# Minibinder substitutions at a CdiI immunity protein interface

The target is a CdiI immunity protein domain-containing protein from Actinomycetes.

Target sequence: MERDSQLVRDLVAVAPGFEDLFDAHVFNEEGVLPHVFFWDVVQETVASFLGGSGTDWRVTLRFLEEQLRLDVPEVGQVVTTSFLFNLPWSDQPGYDLVDHLGPALSARFAAVRPSG

Starting binder sequence: MRKEHAVRKHNGVWKAQVILESDGDPIPMSLPAESEKEAKEWIEKILDLGEEFDQAGLFSQSEEFIKKAAELIGEDPEEVKRNTIPLFASGLN

Predicted complex (target, then binder):
């Protein structure tokens, strides 16, 4: 299994709240498209942060911090380009989620969004 | 060329979301559109432009790609650039 597809399955395993999203994704895309799935992951994570429902955003951020630290290029691309880049802008609800990024995620976020 | 794309509605805003990658050089974009139809039309144009740049060996020229993409979809190039990760920043992988 490719490392970016494995990232998706490992997230769903540690955060079962993503199971319905994952099942819908596989049905709609007829497989796993890691970037597309992570566009939905970021939206669900922000929604959980704002409303406290669905997945556990703290578990998700901890998992992604651990995954980014593995220094696997395919994993890093998904986390950087599809999760971190798509976090809310500073004038949008949920931007405060940025204050909860661990050290590796925070450094990568600053690199791809230097103005915040 | 690797490509992933989707149309999504985030916070009441339609988004045309695209990742194009050739030789490990991704161009990720997330562009706000006024409708689902517009987002889908933008994706088609951006995918076609990506194929043209890939065949011409121009994929490393992300600024020129952004300018031409903005022209094709009728948007401000600076707004398109804001919603696109530049190649040098993505080289953190």
């Amino acid at each position: 299994m490719e490392r970016d597809s494995q990232l998706v399955r490992d997230l769903v395993a540690v955060a079962p709240g993503f199971e319905d999203l994952f099942d819908a994704h596989v049905f709609n895309e007829e497989g796993v498209l890691p970037h597309v799935f992570f566009w939905d992951v970021v939206q669900e994570t922000v929604a959980s942060f704002l409303g406290g429902s669905g997945t556990d955003w703290r578990v998700t951020l901890r998992f992604l911090e651990e995954q980014l630290r593995l220094d696997v290029p395919e994993v890093g691309q998904v986390v950087t380009t599809s999760f971190l880049f798509n976090l809310p802008w500073s004038d949008q609800p949920g931007y405060d989620l940025v204050d909860h990024l661990g050290p590796a995620l925070s450094a990568r976020f600053a690199a791809v969004r230097p103005s915040g | 060329m690797r490509k992933e794309h989707a149309v999504r509605k985030h916070n009441g805003v339609w988004k045309a979301q695209v990742i194009l990658e050739s030789d490990g050089d991704p161009i990720p974009m997330s562009l706000p559109a006024e409708s689902e139809k517009e987002a889908k039309e933008w994706i088609e144009k951006i995918l076609d432009l990506g194929e043209e740049f890939d065949q011409a060996g121009l994929f490393s020229q992300s600024e020129e790609f952004i300018k031409k993409a903005a022209e094709l979809i009728g948007e401000d190039p600076e707004e398109v650039k804001r919603n696109t990760i530049p190649l040098f920043a993505s080289g953190l992988n």

All structures and effects on binding here come from computation, not from experiment.

## The binder's first three strands, facing target His35, Trp39 and Gln77

The binder substitution E21T leaves predicted affinity about the same. Glu21 only grazes target Gln77, and threonine makes no lasting contact, although binder Gly24 and Pro26 pick up contacts with Gln77. The starting sequence remains the working design.

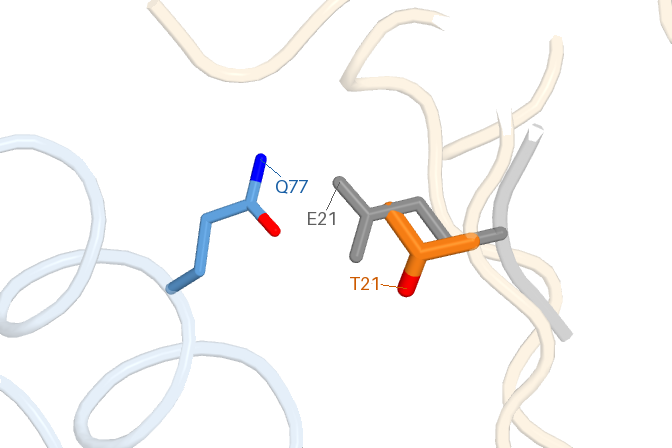
E21T beside target Gln77, with the old side chain in gray, the new one in orange and the target in blue. In every panel, a dashed line is a polar contact in that particular model; the description keeps to bonds found in a majority of the models.

With E4D, predicted binding is weaker. Binder Glu4 rests against target Leu33 and His35 and hydrogen-bonds to the backbone of His35 and Val36, whereas the mutant cannot be placed reliably. Aspartate keeps the charge but is one methylene shorter, so it probably cannot reach that backbone as well.

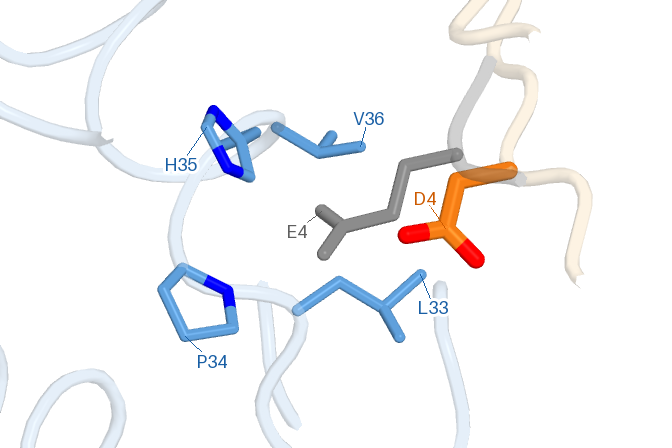
E4D with target Leu33, Pro34, His35 and Val36.

R2K+Q17L+P26V is expected to enhance affinity and becomes the working design. Binder Lys2 keeps the salt bridge to target Asp4 and adds one to Glu2. Leu17 touches target Val36 as well as Trp39, and Val26 sits more firmly on target Gln77 than proline did. The binder also shifts, bringing its Arg8 and His10 onto Trp39. More cover for this nonpolar patch may help, but no single substitution can be credited.

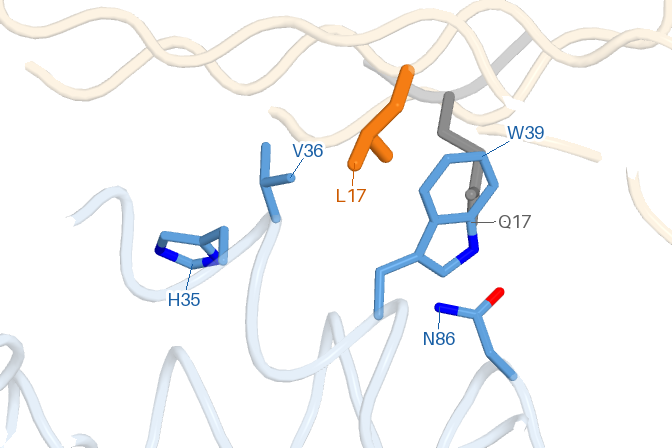
Q17L with target His35, Val36, Trp39 and Asn86.

Predicted affinity rises sharply with K15Y, which is carried forward. Both side chains lie against target Trp39, but an aromatic ring plausibly offers the indole a broader, more rigid partner than lysine does. Binder Ser30 gains a hydrogen bond to Trp39 and binder His10 gains one to target Gln43, while Leu17 loses touch with target Val36.

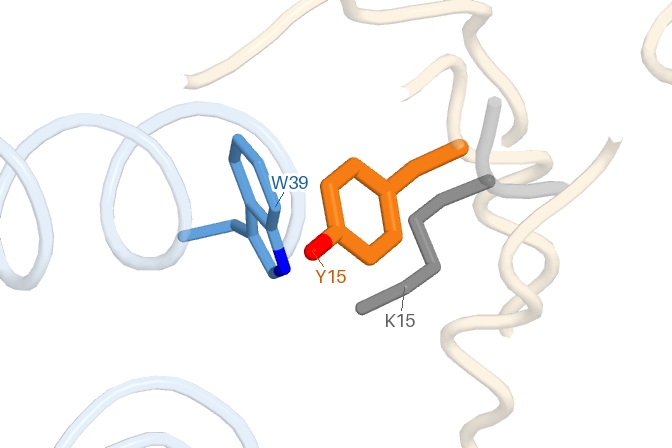
K15Y against target Trp39.

For H5F+L17F+P28V, predicted affinity falls. Binder position 5 stays peripheral, Phe17 adds target Val36 to its Trp39 contact, and Val28 meets target Thr81 as proline did. Binder Ser30 loses its hydrogen bond, and binder Arg8 no longer lies against target Asp40. The larger Phe17 may disturb these neighbours, though its effect is not isolated.

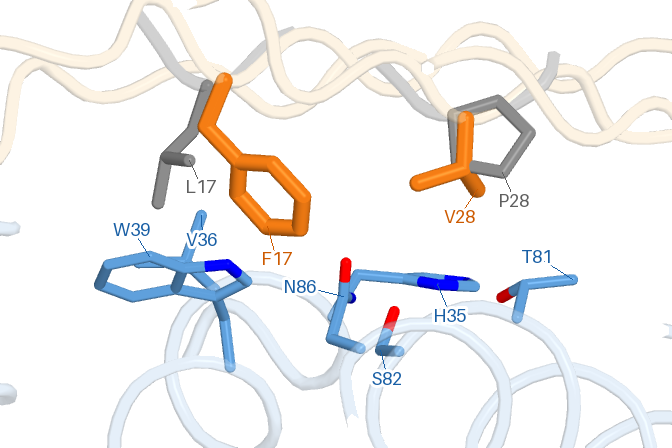
L17F+P28V near target Val36, Trp39 and Thr81.

## The binder's C-terminal segment, facing target Thr81 and Phe85

I85Y+L87V makes little difference to predicted binding and is not kept. Binder Ile85 touches target Thr81, Phe85 and Val112, of which tyrosine retains only Phe85. Shortening binder Leu87 gives up target Thr80 but keeps Thr81. The contacts do not explain why these losses are tolerated.

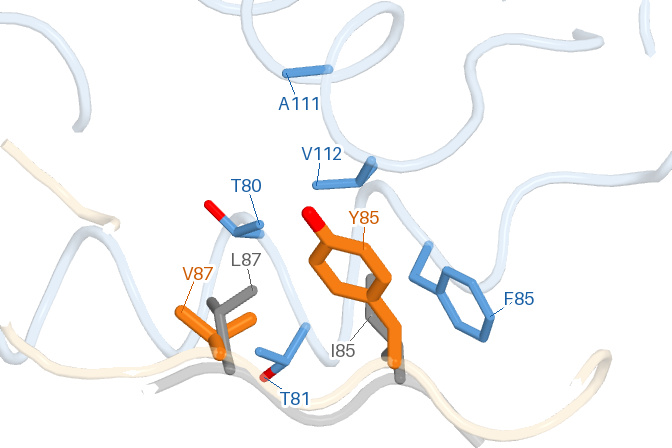
I85Y+L87V among target Thr80, Thr81, Phe85 and Val112.

R82V+L92S is expected to reduce affinity greatly. In the working design, Arg82 only brushes target Phe85 and Trp89, and Leu92 lies on target Gln77. The mutant has no dependable binding mode, and such modest contacts hardly account for so large an effect.

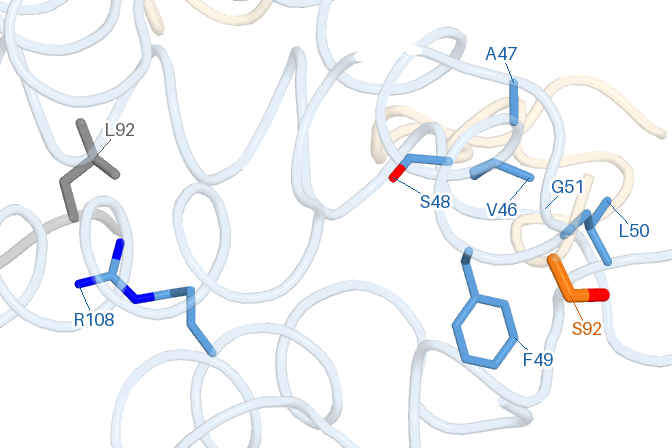
L92S laid onto the working design's pose, with target Val46 to Gly51 and Arg108.

## The binder's strands, from target Asp40 to Thr81

Predicted binding is much weaker for R8E+Y15F+E21Q, and the mutant's placement is uncertain. Beforehand, binder Arg8 forms salt bridges with target Glu29 and Asp40 and, like binder Tyr15, lies on Trp39. Binder Glu21 makes little contact. Repulsion between Glu8 and the target's acids is a likely cause, although the substitutions are tested together.

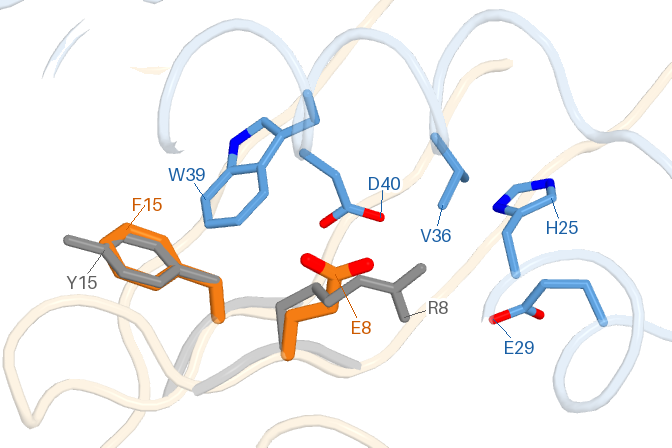
R8E+Y15F laid onto the working design's pose, near target Glu29, Trp39 and Asp40.

With E4K+I19V+S30P, predicted affinity falls steeply, and no trustworthy complex emerges. Lysine cannot accept the hydrogen bonds that binder Glu4 takes from the target backbone. Valine offers target His35 less surface than Ile19, and proline lacks the Ser30 hydroxyl beside target Trp39 and may distort the strand. Any of these could contribute.

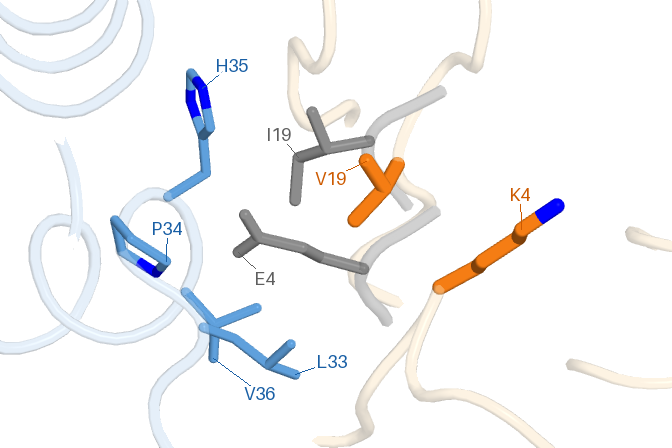
E4K+I19V with target Leu33, Pro34, His35 and Val36.

E21M+P28A makes predicted binding much stronger and becomes the working design. Binder Met21 trades a glancing contact with target Gln77 for one with His35, and Ala28 touches target Thr81 less than proline did. Elsewhere, binder Arg82 settles onto target Trp89. The direct contacts explain little, though a smaller residue at 28 might let the binder seat better.

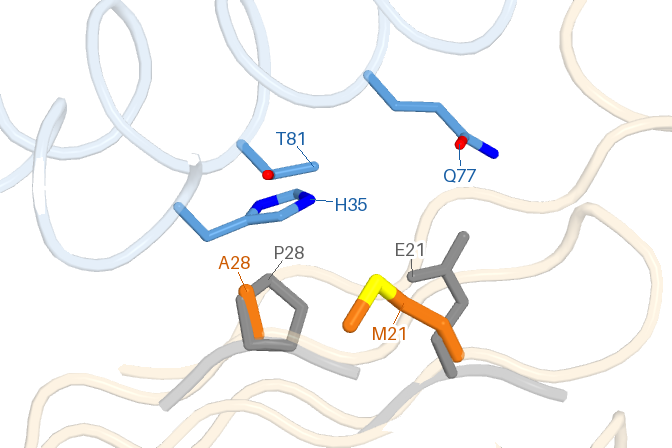
E21M+P28A with target His35, Gln77 and Thr81.

Predicted affinity holds steady with H10E+M21N, so the working design stays. Binder Glu10 still lies against target Trp39 and Gln43 but lacks histidine's hydrogen bond to Gln43. Asn21 skims target Gln77 instead of His35. Neither that hydrogen bond nor the methionine appears essential.

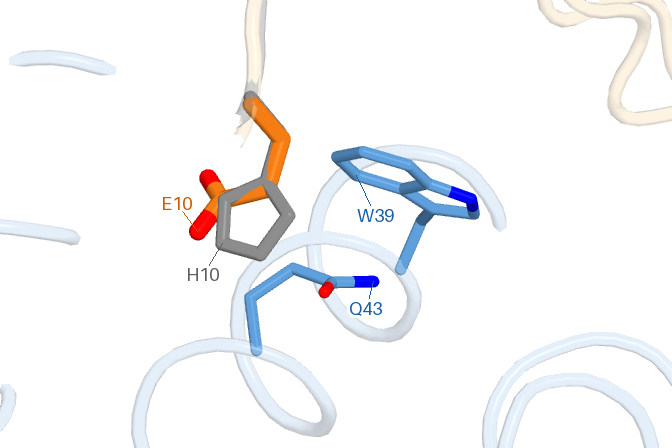
H10E beside target Trp39 and Gln43.

R8K+I19L+V26M is expected to reduce affinity. Binder Lys8 keeps target Trp39 and the Asp40 salt bridge but loses the bridge to Glu29. Leu19 still meets target His35, and Met26 spreads from target Gln77 onto His35 and Thr81. Arginine's broad guanidinium group may span the two acids better than lysine can, but the other substitutions could also matter.

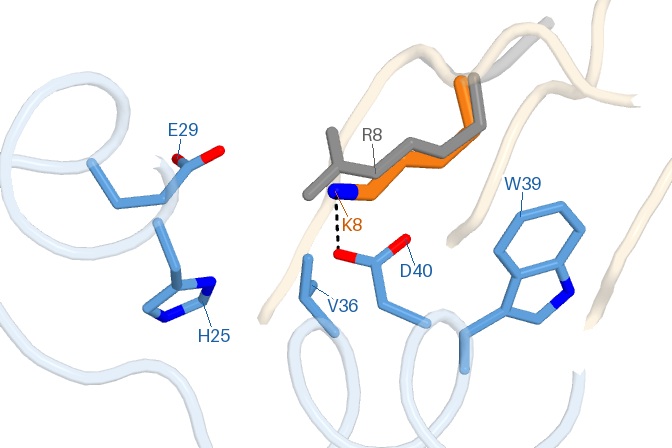
R8K with target Glu29, Trp39 and Asp40.

Y15F+D25I has no appreciable effect on predicted binding and is not adopted. Binder Phe15 stays on target Trp39, suggesting that the ring matters more than the hydroxyl. Binder Asp25 has only a faint contact with target Gln77 to lose, and the Gly24 hydrogen bond to that residue also disappears.

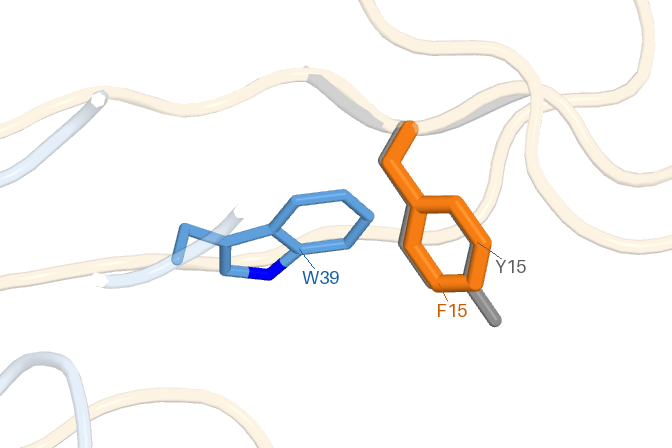
Y15F against target Trp39.

## The surface around target Gln77, Phe85 and Arg108

L92M leaves predicted affinity essentially unchanged and is set aside. Leucine in this binder loop just reaches target Arg108, and methionine adds only light touches on Pro73 and Gln77, as might be expected of a peripheral position.

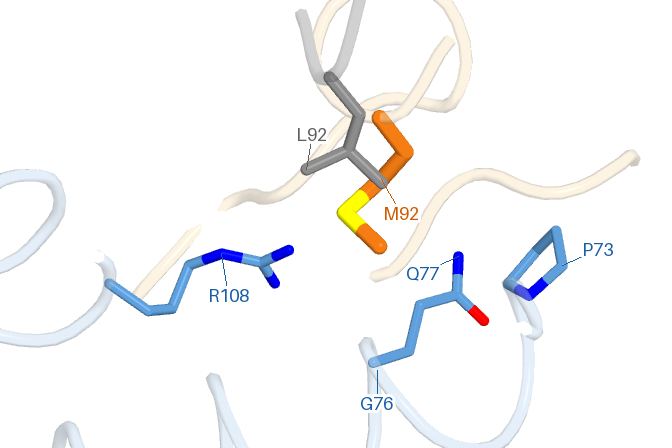
L92M near target Pro73, Gln77 and Arg108.

For G24Y+A28Q, predicted binding is weaker. Binder Tyr24 keeps the backbone hydrogen bond to target Gln77, while Gln28 lies against target Thr81 and adds hydrogen bonds to Ser82 and Asn86. Binder Arg82, however, leaves target Trp89. The new bonds may not repay the cost of burying a larger polar group, or the loop may favor glycine.

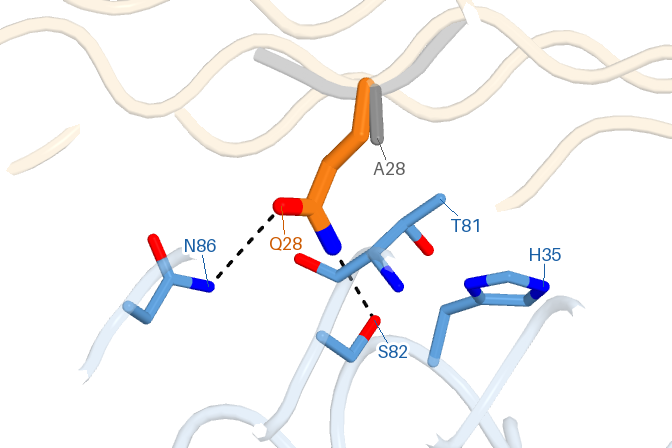
A28Q with target His35, Thr81, Ser82 and Asn86.

Predicted affinity falls a long way with R8Y+R82K+I85R. The binder adopts a different pose, in which Tyr8 lies on target His35 without arginine's salt bridges and Lys82 has no stable partner. Arg85 leaves the target Phe85 patch for Trp39 and Asp40, the site that binder Arg8 held. This suggests that the site attracts arginine, but that filling it does not make up for the original arrangement.

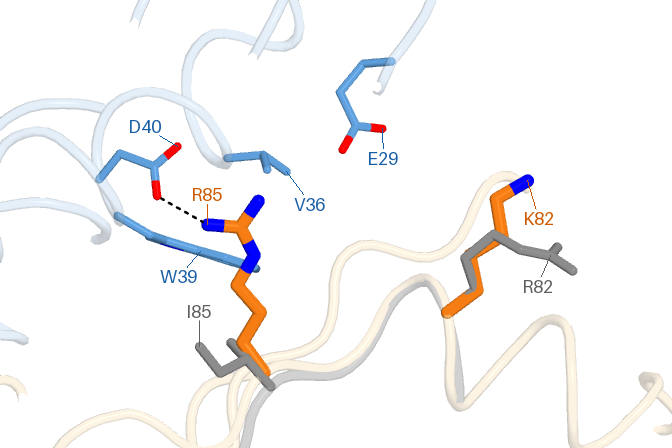
R82K+I85R with the old binder laid onto the new pose, near target Glu29, Val36, Trp39 and Asp40.

I85R alone is expected to reduce affinity. Arginine keeps target Phe85 but loses isoleucine's contacts with Thr81 and Val112. Tyrosine loses the same contacts in I85Y+L87V with little predicted effect, so placing a charge on this largely nonpolar patch is the likelier problem.

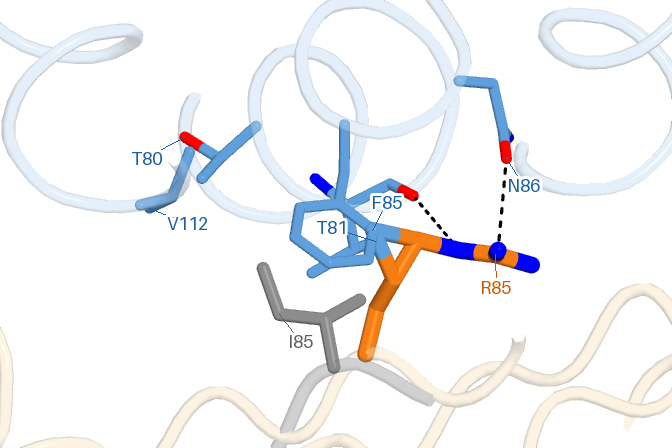
I85R among target Thr81, Phe85 and Val112.

## The whole interface

The best design overall carries R2K+K15Y+Q17L+E21M+P26V+P28A. Its predicted binding is much stronger than that of the starting design, and its interface is modelled with confidence.

Final binder sequence: MKKEHAVRKHNGVWYALVILMSDGDVIAMSLPAESEKEAKEWIEKILDLGEEFDQAGLFSQSEEFIKKAAELIGEDPEEVKRNTIPLFASGLN

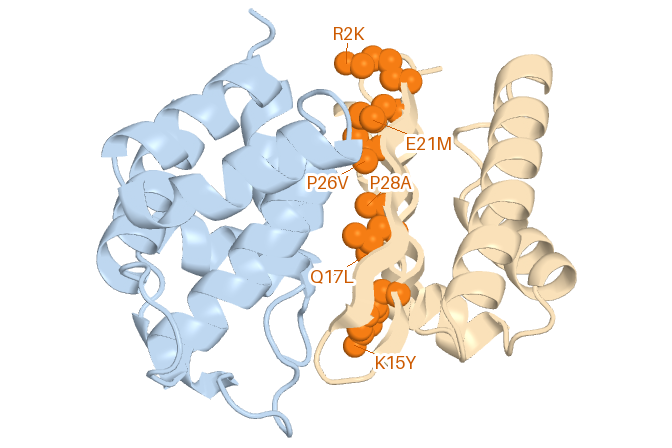
The final complex, with the target in pale blue, the binder in pale orange and side chains that differ from the start as orange spheres.

The predictions favor a binder that surrounds target Trp39. An aromatic ring at binder position 15 gives the clearest single gain, with Arg8, His10, Leu17 and Ser30 completing the site. Two charged binder residues appear to anchor it: glutamate at 4, long enough to reach the backbone of target His35 and Val36, and arginine at 8, pairing with target Glu29 and Asp40. The evidence for Arg8 comes only from combined substitutions.

On the patch formed by target Thr81, Phe85 and Val112, the predictions favor an uncharged, hydrophobic side chain such as isoleucine at binder position 85. A small residue at 28 also seems preferred, although it is never changed alone. Binder positions 10, 21 and 25 tolerate some variety, and 92 accepts methionine.

The changes to avoid are shortening binder Glu4, reversing the charge at 4 or 8, and putting arginine at 85. Proline at 30 and the pair R82V+L92S also warrant caution. Extra contacts from larger side chains at 17, 26 or 28 are no assurance of stronger predicted binding.